Designing a minibinder against a Streptomyces TraR/DksA family regulator

The surface covered by the binder ran across several strands of the target and the loops beside them, and extended onto a neighbouring helix. It combined a hydrophobic patch with a rim of charged side chains. The target was a TraR/DksA family transcriptional regulator from Streptomyces, possibly just one domain of it, and the binder was a 68-residue miniprotein.

Target sequence: MDDTRGRFAACDRQIPAWTGTVGPGWASLLDKLHRDLLALDPGYRIESFAVKFGGLRITVADRFENGEFDGEFADRATALTDAAETASENTCDECGAPGRIRLRGDGQHVWMQARCEPCRTTVPSSPAPVSTGTDPA

Starting binder: QEFRFKPGYVSEEQALFVAYLYKPFDKSVRRYARRNGIKYNDEELEDFIDREFLRLVNKFPGIRIELV

All structures were computed, as was every verdict on whether a change helped, harmed or preserved binding; nothing was measured. Each mutant was compared with the parent sequence, meaning the best design up to that point.

The first mutant combined three binder substitutions: Phe3 to Tyr, Phe5 to Tyr and Glu66 to Arg. Phe3 had rested against the target's Lys52 and Phe53. Phe5 had touched target Phe53, Val110 and Met112, with a backbone hydrogen bond to Val110, and Glu66 had hydrogen-bonded to target His109. The modelled interaction got much weaker. The binder shifted, both tyrosines lost target Phe53, the backbone bond disappeared, and Arg66 found no stable partner. Hydroxyl groups may have suited the hydrophobic patch poorly, but no single substitution could be blamed.

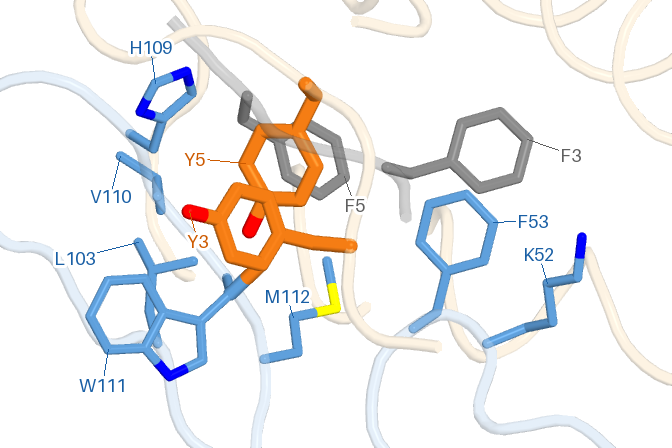
Binder Phe3 to Tyr and Phe5 to Tyr, with old side chains in gray, new ones in orange and target residues, including Lys52, Phe53, Val110 and Met112, in blue. These views use one predicted model apiece and draw its polar contacts as dashes; some don't hold up in repeat predictions, and the text doesn't count them.

Ala19 to Arg replaced a small residue in the binder's first helix that touched target Phe53 and Met112. Predicted binding was improved, and this mutant became the parent sequence. Arginine kept those neighbours, reached target Ile101, formed a salt bridge with target Glu89 and hydrogen-bonded to the backbone of target Phe53. Its shape probably suited the site, with a hydrocarbon stem for the nonpolar residues and a charged tip for the polar groups.

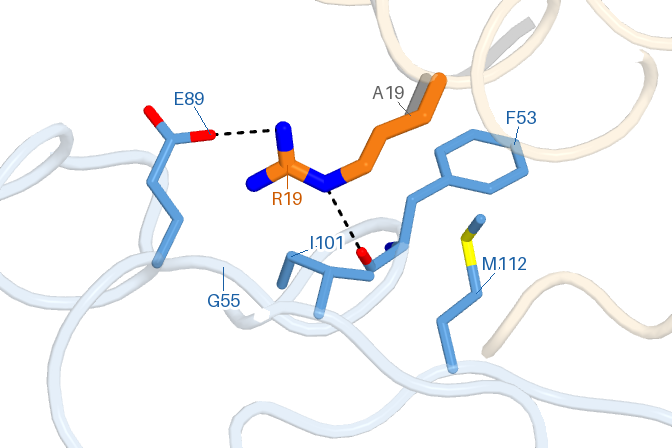
Binder Ala19 to Arg, with target Phe53, Glu89, Ile101 and Met112.

Glu2, in the binder's first strand, lay against target Ala128 and Pro129 and was changed to Phe. The mutant came out behind in the prediction. The ring touched target Ser131 instead, suggesting that this stretch offered no pocket for a large hydrophobic group.

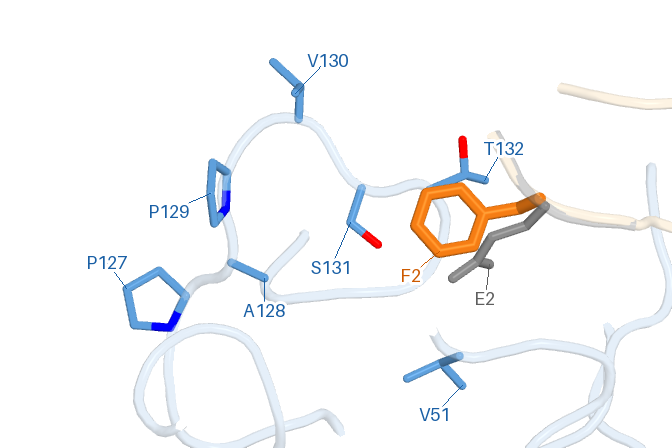
Binder Glu2 to Phe, with target Ala128, Pro129 and Ser131.

Asp42 to Asn removed a charge from the binder's second helix, where aspartate had paired with target Arg13 but also sat close to the negative target Glu47. Predicted binding was essentially unchanged, so the parent sequence stayed. Asparagine hydrogen-bonded to the backbone of Glu47. Losing an attraction and a repulsion together may have balanced out.

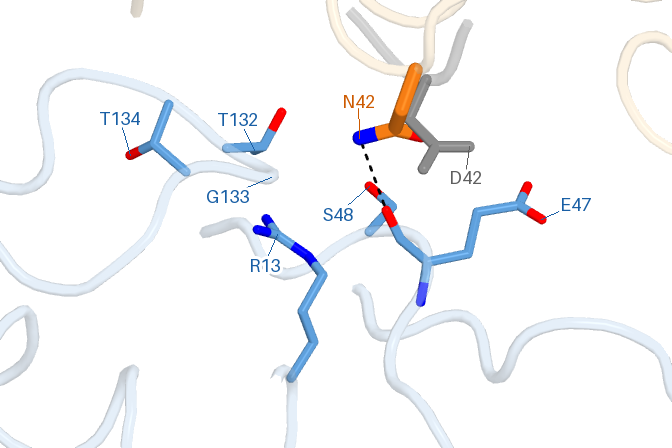
Binder Asp42 to Asn, with target Arg13 and Glu47.

The binder's own Phe53, in its second helix, touched the target residue that happens to share its name and number. Changing binder Phe53 to Asn was predicted to impair binding severely. No reliable placement of the binder emerged, so new contacts could not be read. A small polar amide presumably could not replace the ring, either against the target or within the binder's fold.

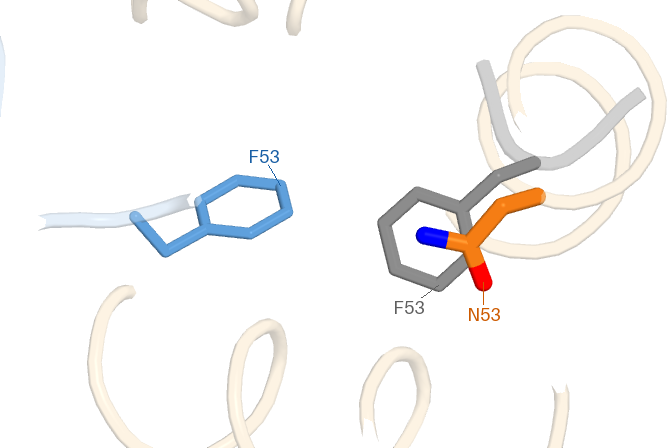
Binder Phe53 to Asn, with target Phe53.

Arg34 to Phe altered a residue in the binder's first helix that formed a salt bridge with target Asp62 and touched target Phe69. The mutant came out about level in the prediction and was not kept. The ring retained the contact with Phe69, so either the salt bridge contributed little or aromatic contact made up for it.

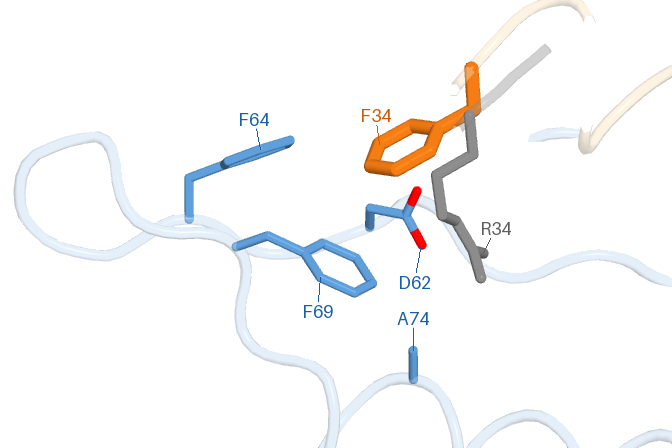
Binder Arg34 to Phe, with target Asp62 and Phe69.

Binder Arg19, with its hydrophobic contacts and its bonds to target Glu89 and the target backbone, was next changed to Leu. The modelled interaction got weaker. Leucine still touched target Phe53 and Glu89, but made neither polar bond and no longer reached target Ile101 or Met112. Lost reach and lost polarity were both plausible causes.

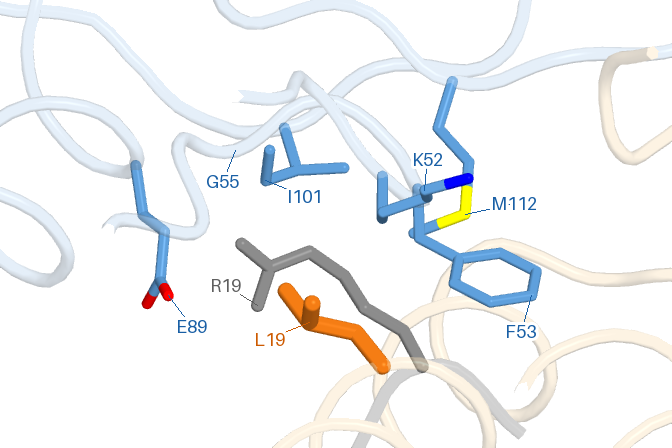
Binder Arg19 to Leu, with target Phe53, Glu89, Ile101 and Met112.

Phe5 to Asn was then made alone, at the binder strand position that lay against target Phe53 and Val110 and bonded to the backbone of Val110. Predicted binding was greatly reduced, and the complex could not be modelled with confidence. Asparagine has the same backbone groups, which pointed to the side chain as necessary for holding the strand in place.

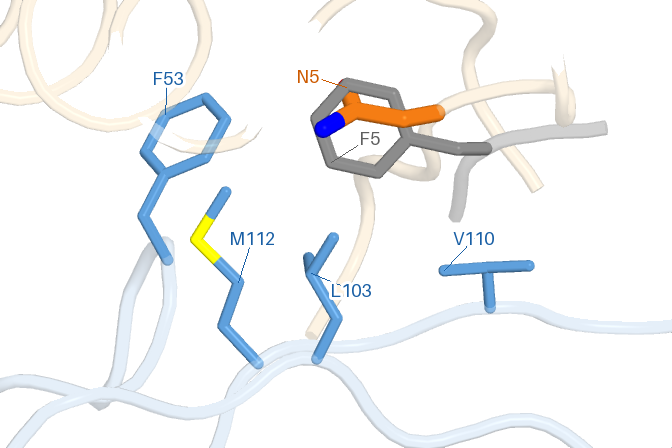
Binder Phe5 to Asn, with target Phe53, Leu103, Val110 and Met112.

Arg19 to Met returned to the binder residue that spanned target Phe53, Glu89, Ile101 and Met112. This mutant fell behind the parent sequence in the prediction. Methionine touched all the same residues, yet lacked the salt bridge and the hydrogen bond. Taken with the leucine result, this suggested that arginine's advantage lay in its charged tip, since reach alone was not enough.

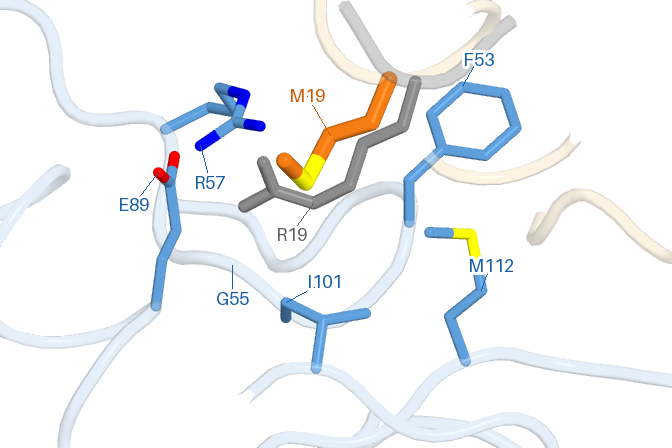
Binder Arg19 to Met, with target Phe53, Glu89, Ile101 and Met112.

Ala15, in the binder's first helix, touched target Leu103 and was changed to Leu. The modelled interaction became far weaker. Leucine added contact with target Met112, but elsewhere binder Asp26 lost its salt bridge to target Arg57, and binder Arg19 came close to that same positive residue. The larger side chain may have disturbed how the helix sat.

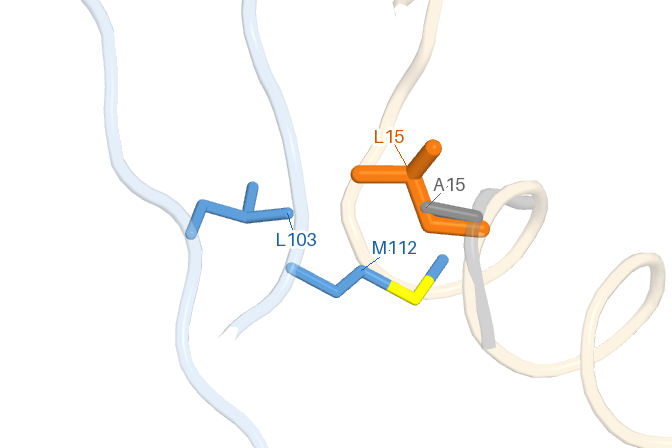
Binder Ala15 to Leu, with target Leu103 and Met112.

Asp42 to Pro again replaced the binder aspartate lying by target Arg13 and Glu47. The substitution was predicted to improve binding and joined Arg19 in the parent sequence. Proline simply rested against Glu47, while binder Glu46 gained a hydrogen bond to target Ser48. Because asparagine had removed the charge without benefit, the likelier explanation was proline's rigid ring, which often suits the beginning of a helix.

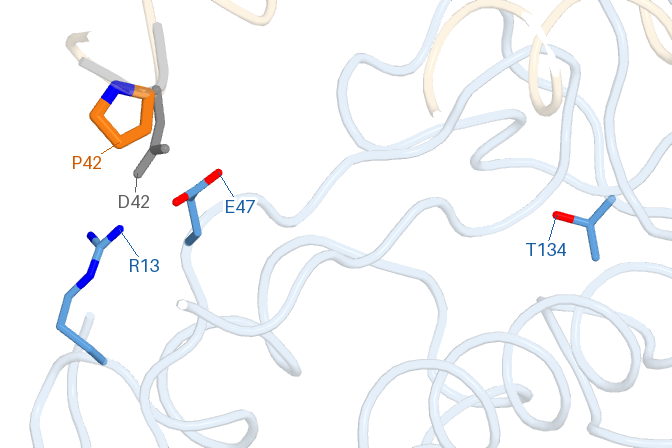
Binder Asp42 to Pro, with target Arg13 and Glu47.

Asp50, in the binder's second helix, formed a salt bridge with target Lys52 and was changed to Trp. The mutant came out far behind in the prediction. Tryptophan lay against target Lys52 and Phe53, but the salt bridge was gone, as was the contact between binder Phe3 and Lys52. The bulky ring probably crowded a site better served by a small acid.

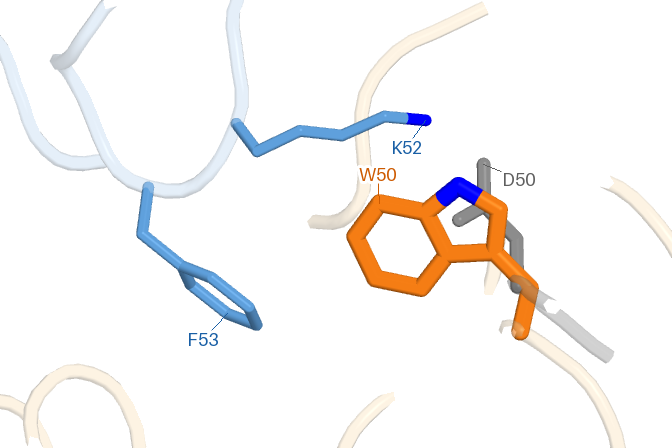
Binder Asp50 to Trp, with target Lys52 and Phe53.

Phe5 to Met exchanged the binder ring that touched target Phe53, Val110 and Met112 for a flexible hydrophobic chain. Predicted binding was sharply reduced. Methionine preserved the backbone bond to Val110 and touched target Trp111 and Met112, but lost target Phe53, and binder Arg19 lost its hydrogen bond to that residue. With the earlier variants, this suggested that the site needed phenylalanine's particular shape and nonpolar character.

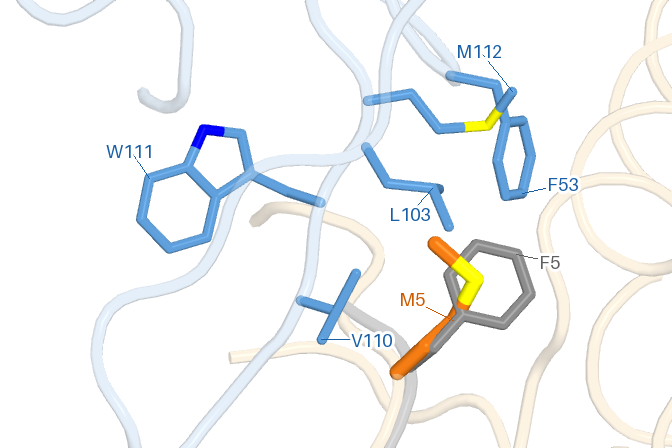
Binder Phe5 to Met, with target Phe53, Val110, Trp111 and Met112.

Ala15 to Trp enlarged the binder residue facing target Leu103. The modelled interaction weakened. Tryptophan reached target Ile101 and Met112 as well, while binder Glu12 lost its salt bridge to target Arg100 and its contact with Leu103. Both replacements for Ala15 thus added contacts yet did worse, consistent with limited room, although the contacts did not explain why the larger tryptophan cost less than leucine.

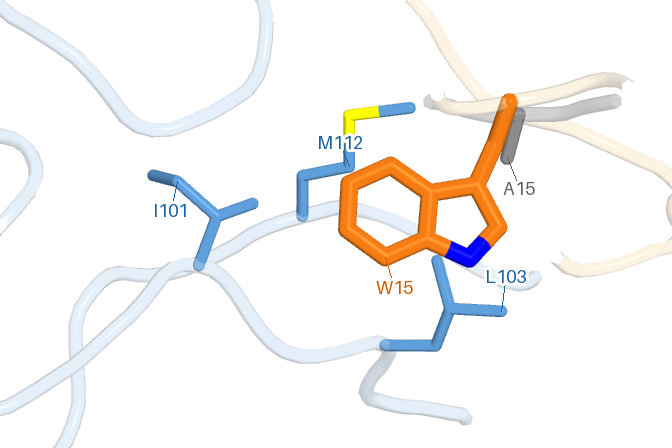
Binder Ala15 to Trp, with target Ile101, Leu103 and Met112.

Another mutant combined binder Pro7 to Ala, Leu16 to Phe and Phe60 to Ile. Pro7, in a loop, had touched target Gln108 and His109. Leu16, in the first helix, had only grazed target Ile101 and Met112, and Phe60, in another loop, had no lasting target contact. The modelled interaction got stronger, and all three substitutions entered the parent sequence. Ala7 formed a backbone hydrogen bond with Gln108, plausibly because alanine has the amide hydrogen that proline lacks. Phe16 settled against Ile101 and Met112. Ile60 stayed away from the target, while binder Ile65 gained contact with target Phe53. The gain could not be assigned to any one substitution.

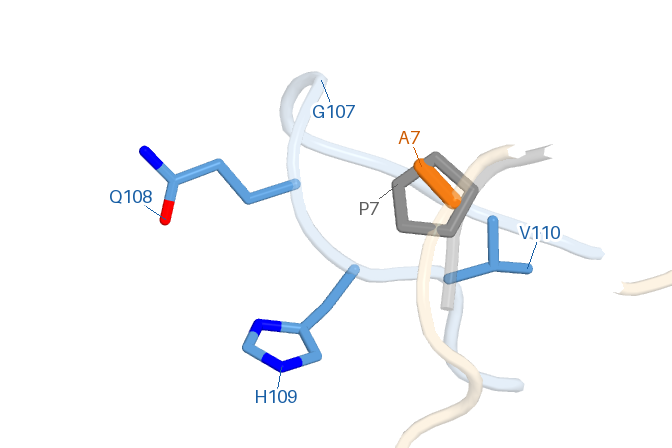
Binder Pro7 to Ala, with target Gly107, Gln108, His109 and Val110.

Tyr40 to Leu changed a binder loop residue that touched and hydrogen-bonded to target Glu47. Predicted binding was about the same, and the parent sequence was retained. Leucine made no persistent target contact, implying that the tyrosine's hydrogen bond contributed little.

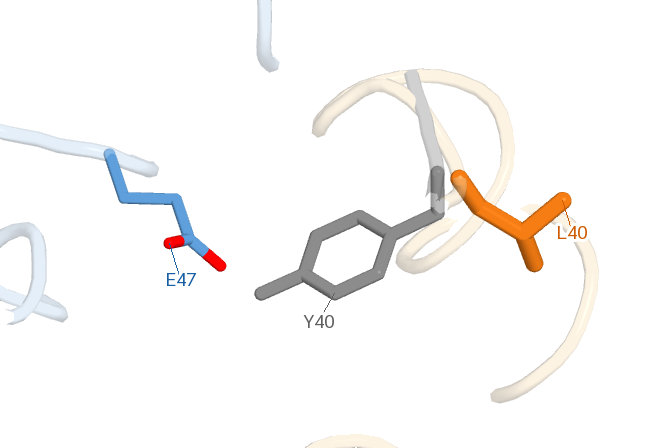
Binder Tyr40 to Leu, with target Glu47.

The best design overall therefore carried Pro7 to Ala, Leu16 to Phe, Ala19 to Arg, Asp42 to Pro and Phe60 to Ile. It came out far ahead of the starting binder in the prediction, with a confidently modelled interface.

Final binder: QEFRFKAGYVSEEQAFFVRYLYKPFDKSVRRYARRNGIKYNPEELEDFIDREFLRLVNKIPGIRIELV

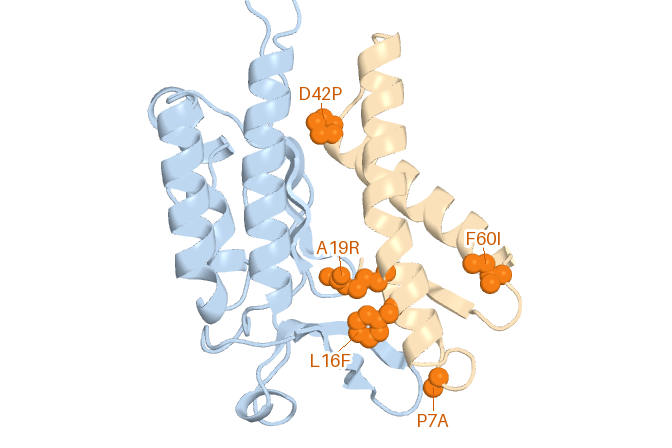
The whole final complex, with the target in pale blue, the binder in pale orange and side chains that differ from the start as orange spheres.

The predictions favored a binder that surrounded the target's Phe53 with hydrophobic side chains, especially phenylalanines at binder positions 5 and 53, and paired its backbone with target Val110. They favored arginine at binder position 19, crossing the hydrophobic patch to target Glu89, along with a small residue at 15, aspartate at 50 facing target Lys52, and proline at 42. Binder Ala7, Phe16 and Ile60 were supported only as a group, while binder positions 34 and 40 each tolerated a hydrophobic replacement. The changes to avoid, according to the predictions, were a polar or flexible replacement at binder position 5, a small polar residue at 53, an uncharged one at 19, and hydrophobic bulk at 2, 15 or 50, even where it added contacts.